# Notebook: a helical minibinder on the helices of alpha-copaene synthase

The target was alpha-copaene synthase from Lamiales, an enzyme of the terpene synthase family; the sequence below may be only one of its domains.

Target sequence: MKELVRYYFAEAKWRHEKHKPTTEEYIRVATMSCGYTSLIIISFLGMGNVATKEAFDWVLSQPDMVSASLIICRLTDDIVGHEFERKREHIPSSIECYTEEHNVSKRDAMYEFNNRIQGAWKDMNEGFLKPTKIPVPLLYRIFNFTRVIEVMYSKGDWYTHVGPEMQSFIKQLLIDPIPIP

The binder was a 72-residue minibinder built from four helices.

Starting sequence: MSELIEVFKGMDPEEAIEVLLLLIIFMLMRGGISKEEAEKLKDLLKEAMKKNGVDSKEIIDYLQELIDEMSQ

In silico complex, binder last:
Amino acid sequence: MKELVRYYFAEAKWRHEKHKPTTEEYIRVATMSCGYTSLIIISFLGMGNVATKEAFDWVLSQPDMVSASLIICRLTDDIVGHEFERKREHIPSSIECYTEEHNVSKRDAMYEFNNRIQGAWKDMNEGFLKPTKIPVPLLYRIFNFTRVIEVMYSKGDWYTHVGPEMQSFIKQLLIDPIPIP
Amino acid sequence: MSELIEVFKGMDPEEAIEVLLLLIIFMLMRGGISKEEAEKLKDLLKEAMKKNGVDSKEIIDYLQELIDEMSQ
């Protein structure tokens, strides 16, 4: 949690000072400030004896699979927020950093970031190559959460419908399931 | 929403509930949902935990701490 606060402070400082970081500087800070590593740790705590100390140490070492998940989740959020025309208040994004740094169009930046997401999925899949450092069920928790984030954001209107749609979804799936053939 | 259903078909109720809790936490951190909406979703998932015999206390506690911190 203390490292998470440090990354949030860095983002707030950038906004106050109107600092224009490089794209790679922005992405590094933004992926860490979303607290994603903490979410993986908490997910592992729910796995009981499958999640050994070695598994937690592995996550904290920032392996390629964890880094790939961070990239997918953060860049997907940045792309969807841009396509949704930033209905929330204006906030600098990796797209803006990239276009200013390289003097290219926003369409070019979105193309580049989609390519980075595709590359990150390859890194994610490579994390399953045997022998694995930690038990495969733990790797699936990282993989499945990343898939859910990508699917949830791909609709583009999640900002306006998340609450009511999510409530209905939870009821249908887990409380009062509707029979599905 | 049907694409989301397909993703969850491969999960048992315990994993589905935990992934949904993590998603709520992620969206709350990103400012994508309000504290009030997060509370409603949390309560609904607690009902789902009871219905399905699932205990995800660690993730529930973390979500509650986050909601409490954002209220200060």

The site posed a mixed chemical problem. Most of it was a greasy surface of target helices, with L39, I42, F145, V148, V151, M152, M166, F169, I170 and L174 exposed to the binder. Set among these were polar and charged groups: R141, N144 and R147 along one stretch, D77 to one side, and K155 and E165 near the binder's first helix. A binder therefore had to cover oily surface while giving the charged and hydrogen-bonding groups suitable partners. In the starting model, helix 2 lay across the middle of the site, helix 1 covered V148, V151 and F169, and helices 3 and 4 reached L174, I175 and I42.

Structures and outcomes alike were computed from modelled complexes; nothing here was measured. Each design was compared with the best one so far, called the parent sequence.

## 1. G10S and F26H

It was the G10S, F26H variant whose binding to the target was assessed here, and that binding was predicted to be stronger than that of the parent sequence. The double variant became the new parent.

G10, at the end of helix 1, had made no lasting contact; S10 formed a hydrogen bond with the target's R147. On helix 2, F26 had rested against C34, L39, C73, I149 and Y153. H26 kept L39, added Y36 and hydrogen-bonded to Y153. Two new polar contacts may have repaid the lost greasy ones, but the substitutions were made together and their shares are unknown.

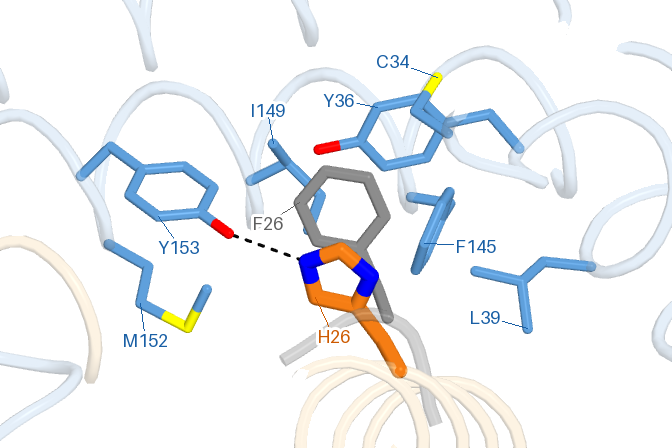
Close-up of F26H, with the old side chain in gray, the new one in orange and target residues in blue, including Y36, L39, I149 and Y153. These views use one predicted model apiece and draw its polar contacts as dashes; the text goes by what most predictions agree on, which may be fewer bonds.

## 2. E14L

Our calculations indicated that E14L strongly disfavored complex formation with the target. The parent sequence was kept.

E14 sat at the start of helix 2, only grazing the target's R141, and L14 touched nothing consistently. Leucine removed a negative charge from the neighborhood of a positive one, which may have contributed. So small a lost contact does not account for so large a predicted drop, however, and the contacts leave most of it unexplained.

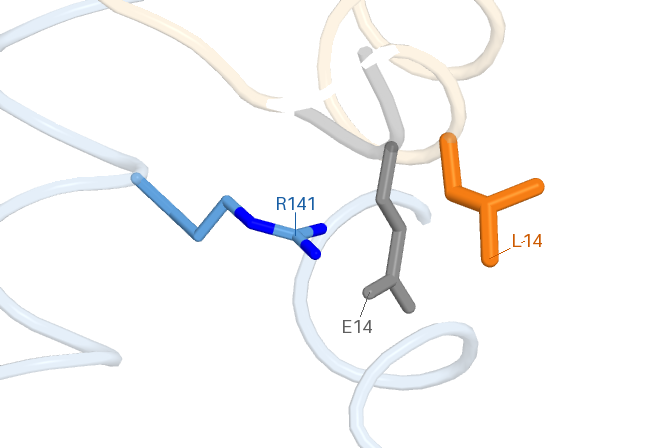
Close-up of E14L beside the target's R141.

## 3. R30N and E58N

After R30N and E58N, the predicted affinity for the target was lower. The parent sequence stayed in place.

R30, on helix 2, had formed a salt bridge with the target's D77 and a hydrogen bond with Y153, although it also lay near the like-charged R88. N30 was left with a faint touch on C34. On helix 4, residue 58 skimmed L45 and G46 both before and after. The likelier cause was the loss of arginine's charge opposite D77, since asparagine is neutral and shorter, but E58N was not tested separately.

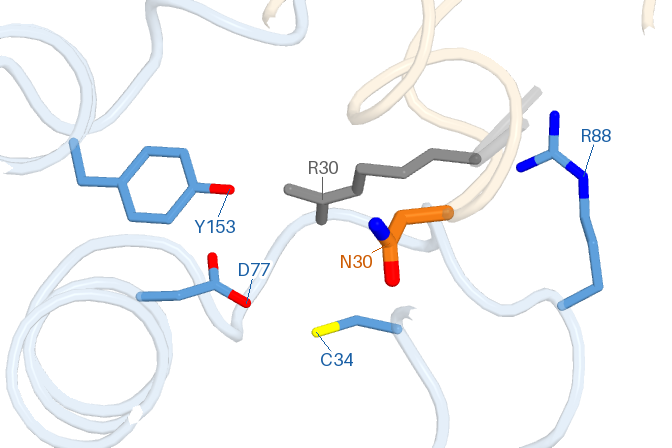
Close-up of R30N with the target's C34, D77, R88 and Y153.

## 4. F8Y

For the binder in complex with the target, the F8Y variant was predicted to be an affinity-reducing change. It was not carried forward.

F8, on helix 1, was set against the target's V148, F169 and L173, and Y8 met the same three residues. The contact list therefore does not explain the result. One possible reason is that tyrosine brought a polar hydroxyl to a greasy patch, where no hydrogen-bonding partner appeared for it.

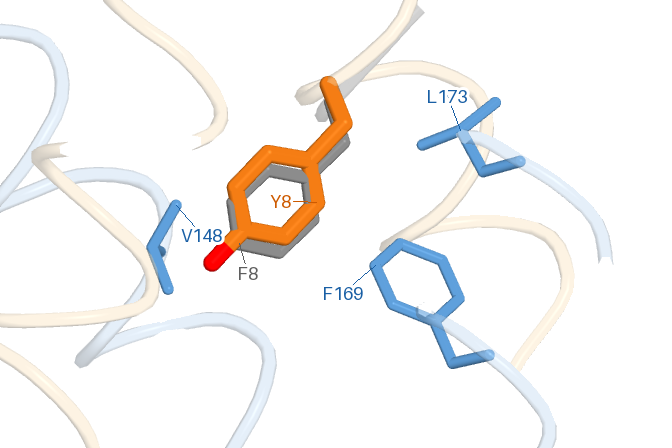
Close-up of F8Y with the target's V148, F169 and L173.

## 5. I5L and L20Y

Entry type: variant. Change: I5L, L20Y. Predicted verdict: neutral for binding. The parent sequence was retained.

On helix 1, I5 had touched the target's F169; L5 kept that contact and added L173. On helix 2, L20 had also leaned on F169. Y20 held it, reached M166 and I170, and hydrogen-bonded through its side chain to the backbone of M166. These extra contacts brought no predicted gain, and the model does not show what offset them. Because the pair was tested together, opposing effects could also be hidden.

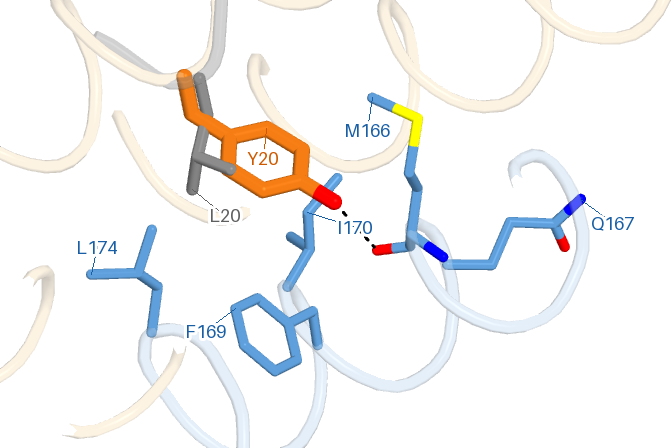
Close-up of L20Y with the target's M166, Q167, F169, I170 and L174.

## 6. I5E and E15K

According to the structural model, I5E with E15K decreased predicted binding to the target by a large margin. The parent sequence was kept.

I5 had covered F169 from helix 1. E15, near the start of helix 2, had formed a salt bridge with the target's R141 and a hydrogen bond with N144, while also lying against both. The variant's placement could not be modelled reliably, so its new contacts cannot be read. A plausible reason is that K15 would have set a positive charge against R141, but the part played by I5E was not separated.

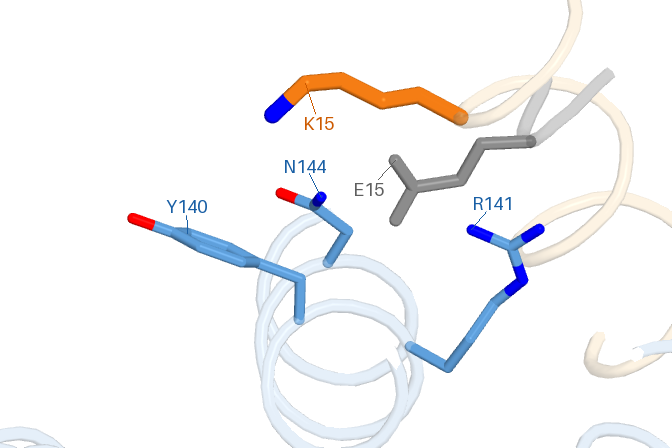
Close-up of E15K laid onto the earlier design's pose, with the target's Y140, R141 and N144.

## 7. I17F

It was the I17F variant whose binding to the target was assessed here, and that binding was predicted to be far weaker than that of the parent sequence. The substitution was dropped.

I17, on helix 2, had nestled against the target's L174, and F17 still did. Elsewhere, E15 lost its packing against N144, L45 no longer met I170, and I59 left I42. The larger phenylalanine may have been too bulky here, disturbing neighboring contacts, though its own contact gave no sign of trouble.

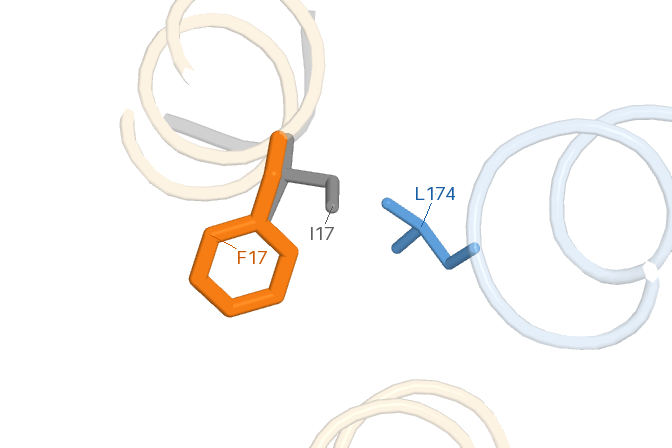
Close-up of I17F with the target's L174.

## 8. M11K and L44W

Our calculations indicated that M11K with L44W strongly disfavored complex formation with the target. The parent sequence remained.

M11, in the loop between helices 1 and 2, had rested on the target's N144. L44, on helix 3, had lain along Q167 and K171. No trustworthy pose emerged for the variant, so neither replacement's contacts can be described. The pair added a positive charge at one position and a much larger side chain at the other; either could have been the problem, and the test does not tell them apart.

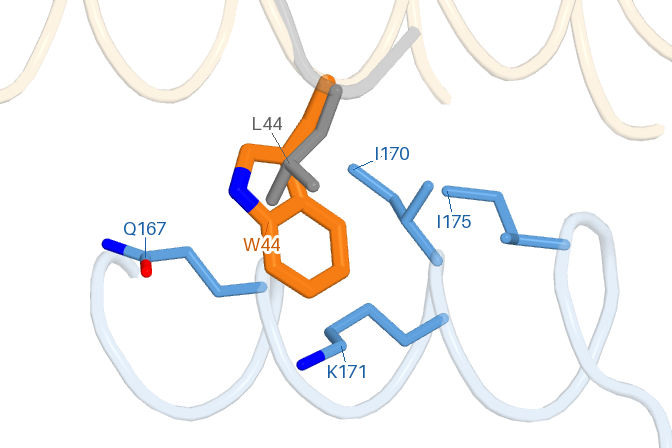
Close-up of L44W laid onto the earlier design's pose, with the target's Q167, I170, K171 and I175.

## 9. I5Q and E37Q

After I5Q and E37Q, the predicted affinity for the target was about the same. The parent sequence was not replaced.

Q5 kept the contact with the target's F169 that I5 had made from helix 1. On helix 3, E37 had lightly touched G163 and P164, and Q37 touched only G163. The neutral result fits a position 5 at which glutamine's longer, polar side chain could still cover F169, and a position 37 with little contact to lose.

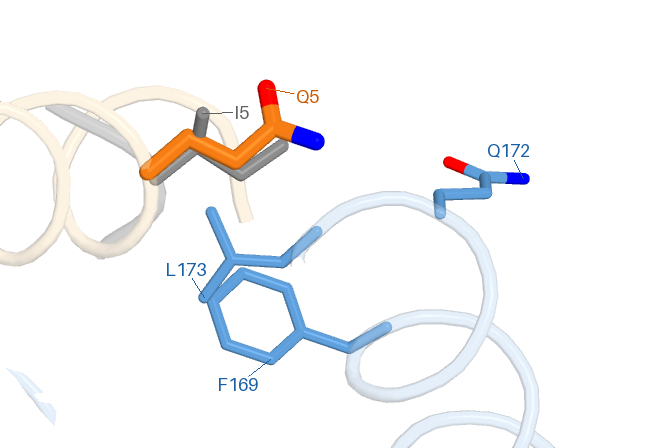
Close-up of I5Q with the target's F169, Q172 and L173.

## 10. V19Q

For the binder in complex with the target, the V19Q variant was predicted to be an affinity-enhancing change. It became the new parent sequence.

V19, on helix 2, had rested against the target's V148. Q19 gave that up, hydrogen-bonded through its side chain to the backbone of R141, and lay against N144 and F145. This was a single substitution, so the predicted gain belongs to it. The likely reason is that glutamine could hydrogen-bond to this polar stretch, which valine's side chain cannot do.

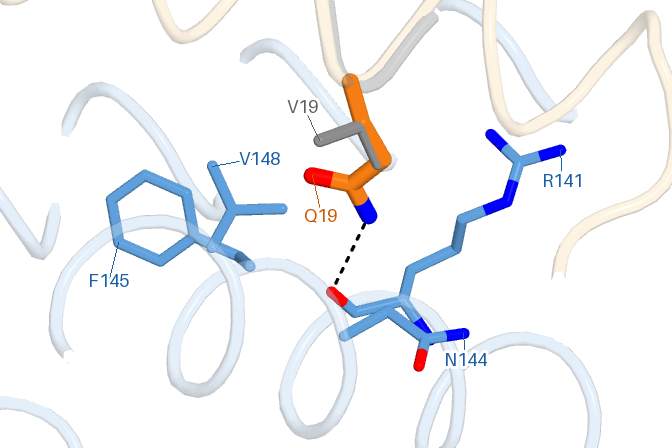
Close-up of V19Q with the target's R141, N144, F145 and V148.

## 11. I5K and Y62K

Entry type: variant. Change: I5K, Y62K. Predicted verdict: neutral for binding. The parent sequence was unchanged.

K5 stayed against the target's F169 and added a hydrogen bond to Q172. On helix 4, Y62 had touched I42, and K62 did so too. Lysine's long carbon chain can lie on a greasy surface while its charged end stays in water, which may be why both contacts survived.

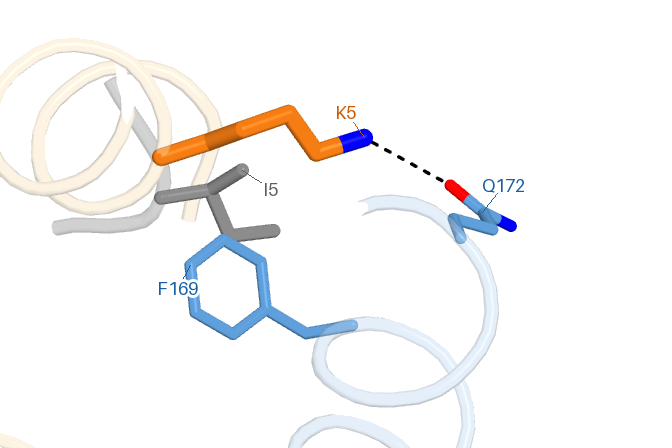
Close-up of I5K with the target's F169 and Q172.

## 12. L41I and L44F

According to the structural model, L41I with L44F left predicted binding to the target essentially unaffected. The parent sequence was kept.

Both residues were on helix 3. L41 had met the target's M166 and Q167, and I41 kept only M166. L44 had met Q167 and K171; F44 kept Q167 and exchanged K171 for I170. One greasy side chain replaced another at each position, which may be why little changed overall.

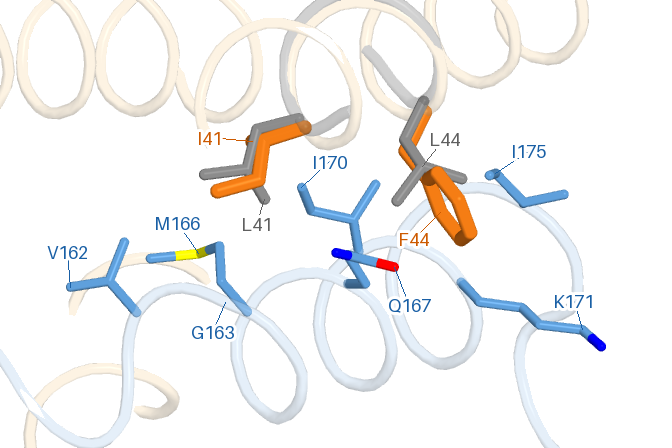
Close-up of L41I and L44F with target residues including M166, Q167, I170 and K171.

## 13. E15D

It was the E15D variant whose binding to the target was assessed here, and that binding was predicted to be weaker than that of the parent sequence. The substitution was not adopted.

D15 kept the salt bridge with the target's R141 but lost the hydrogen bond to N144 and the packing against both residues. E14 gained a salt bridge with R141, and E18 touched R141 and S43, without making up the predicted loss. Aspartate carries the same charge on a shorter side chain, so reach probably mattered as well as charge.

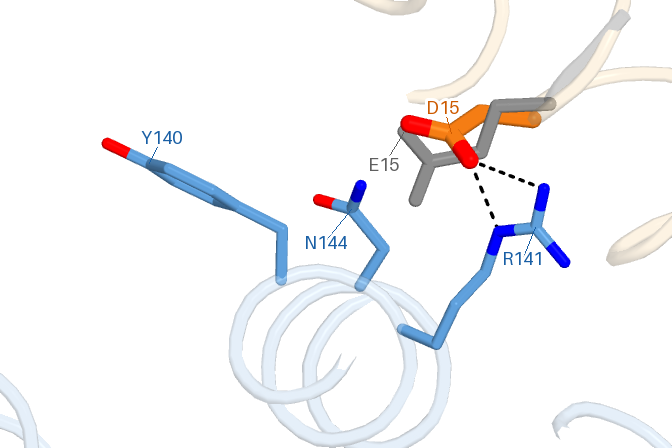
Close-up of E15D with the target's Y140, R141 and N144.

## 14. I5Q and L20Q

Our calculations indicated that I5Q with L20Q favored complex formation with the target. The pair was carried forward as the new parent sequence.

Q5 still covered the target's F169, and its side chain now hydrogen-bonded to the backbone of E165. On helix 2, Q20 exchanged L20's contact with F169 for M166 and I170. Nearby, S2 gained a hydrogen bond to E165, while E3 lost its salt bridge with K155. The added hydrogen bonds around E165 may have helped. I5Q had been neutral alongside E37Q, which hints at a role for L20Q, but that test used an earlier parent and does not settle the matter.

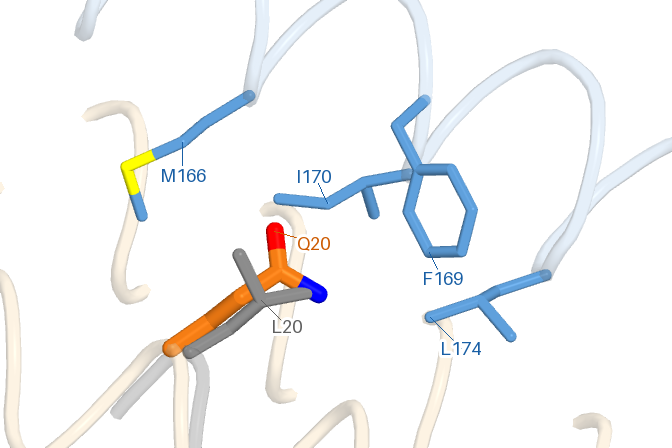
Close-up of L20Q with the target's M166, F169, I170 and L174.

## 15. F8E and E15Q

After F8E and E15Q, the predicted affinity for the target was far lower. The parent sequence was kept.

F8 had covered the target's V148 and F169, while E15 had held R141 by a salt bridge and N144 by a hydrogen bond. The variant could not be placed with confidence, so no new contacts can be cited. The pair put a charge where a greasy ring had been and removed the charge that faced R141. Both are plausible causes, and their effects cannot be divided.

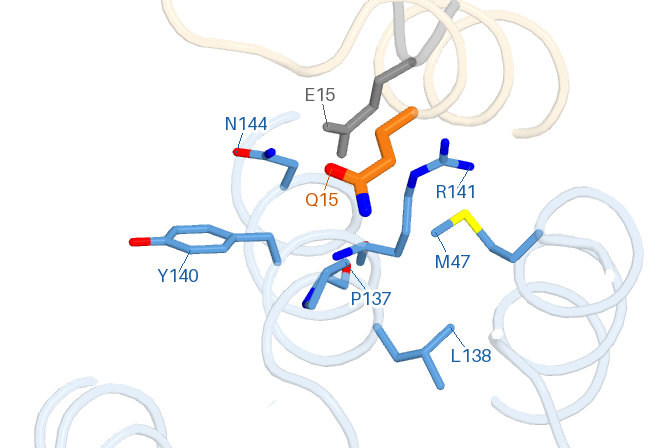
Close-up of E15Q laid onto the earlier design's pose, with target residues including Y140, R141 and N144.

## The overall best design

The best design overall was the variant from entry 14, which carried I5Q, G10S, V19Q, L20Q and F26H relative to the starting sequence. Its binding was predicted to be far stronger than the starting design's, and its interface was modelled with confidence.

Final sequence: MSELQEVFKSMDPEEAIEQQLLLIIHMLMRGGISKEEAEKLKDLLKEAMKKNGVDSKEIIDYLQELIDEMSQ

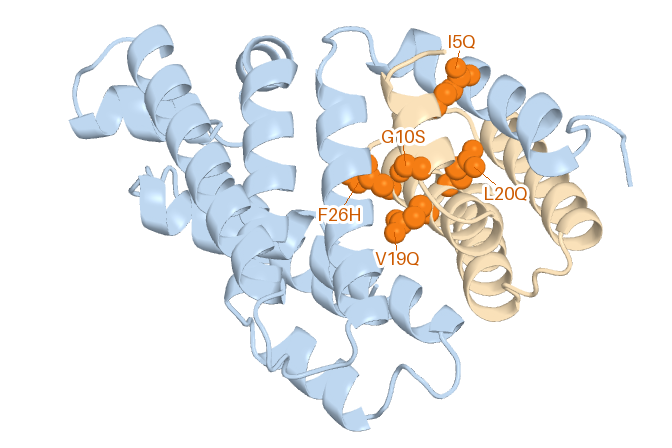
The whole final complex, with the target in pale blue, the binder in pale orange and the side chains that differ from the start as orange spheres.

## What this target wants from a binder

The predictions favored a binder whose helix 2 serves both sides of the site's chemistry. At position 15 they favored glutamate, which is long enough to reach N144 and charged to pair with R141. Aspartate alone was predicted to be weaker, and lysine and glutamine each appeared in much weaker pairs. Position 14 also favored glutamate over leucine, for reasons the contacts only partly suggest. At position 19, glutamine was the clearest gain, hydrogen-bonding to the backbone of R141.

Arginine at position 30 appears worth keeping opposite D77, although its replacement was tested only together with E58N. Histidine at 26 and serine at 10 arrived together in a predicted improvement, with hydrogen bonds to Y153 and R147; neither has been credited alone.

The greasy contacts needed the right size as well as the right character. Position 8 favored phenylalanine against V148 and F169: tyrosine was predicted to be weaker, and glutamate was part of a much weaker pair. Position 17 favored isoleucine over the larger phenylalanine beside L174. On helix 3, positions 41 and 44 accepted a joint exchange of greasy side chains, whereas tryptophan at 44 was seen only in a poor pairing with M11K.

Position 5 was forgiving. Leucine, glutamine and lysine all appeared there without a predicted loss, while glutamate appeared only in a poor pair with E15K. Glutamine at 5 and 20 together was favored, but tyrosine at 20, tested with I5L, brought no gain.

Overall, the predictions favored keeping well-fitted greasy side chains over V148, F169 and L174, keeping a long acid facing R141, and adding polar side chains where the target offers a hydrogen-bonding partner. They advised against shortening or neutralizing the acid at 15, adding a polar group to the ring at 8, and enlarging the side chain at 17.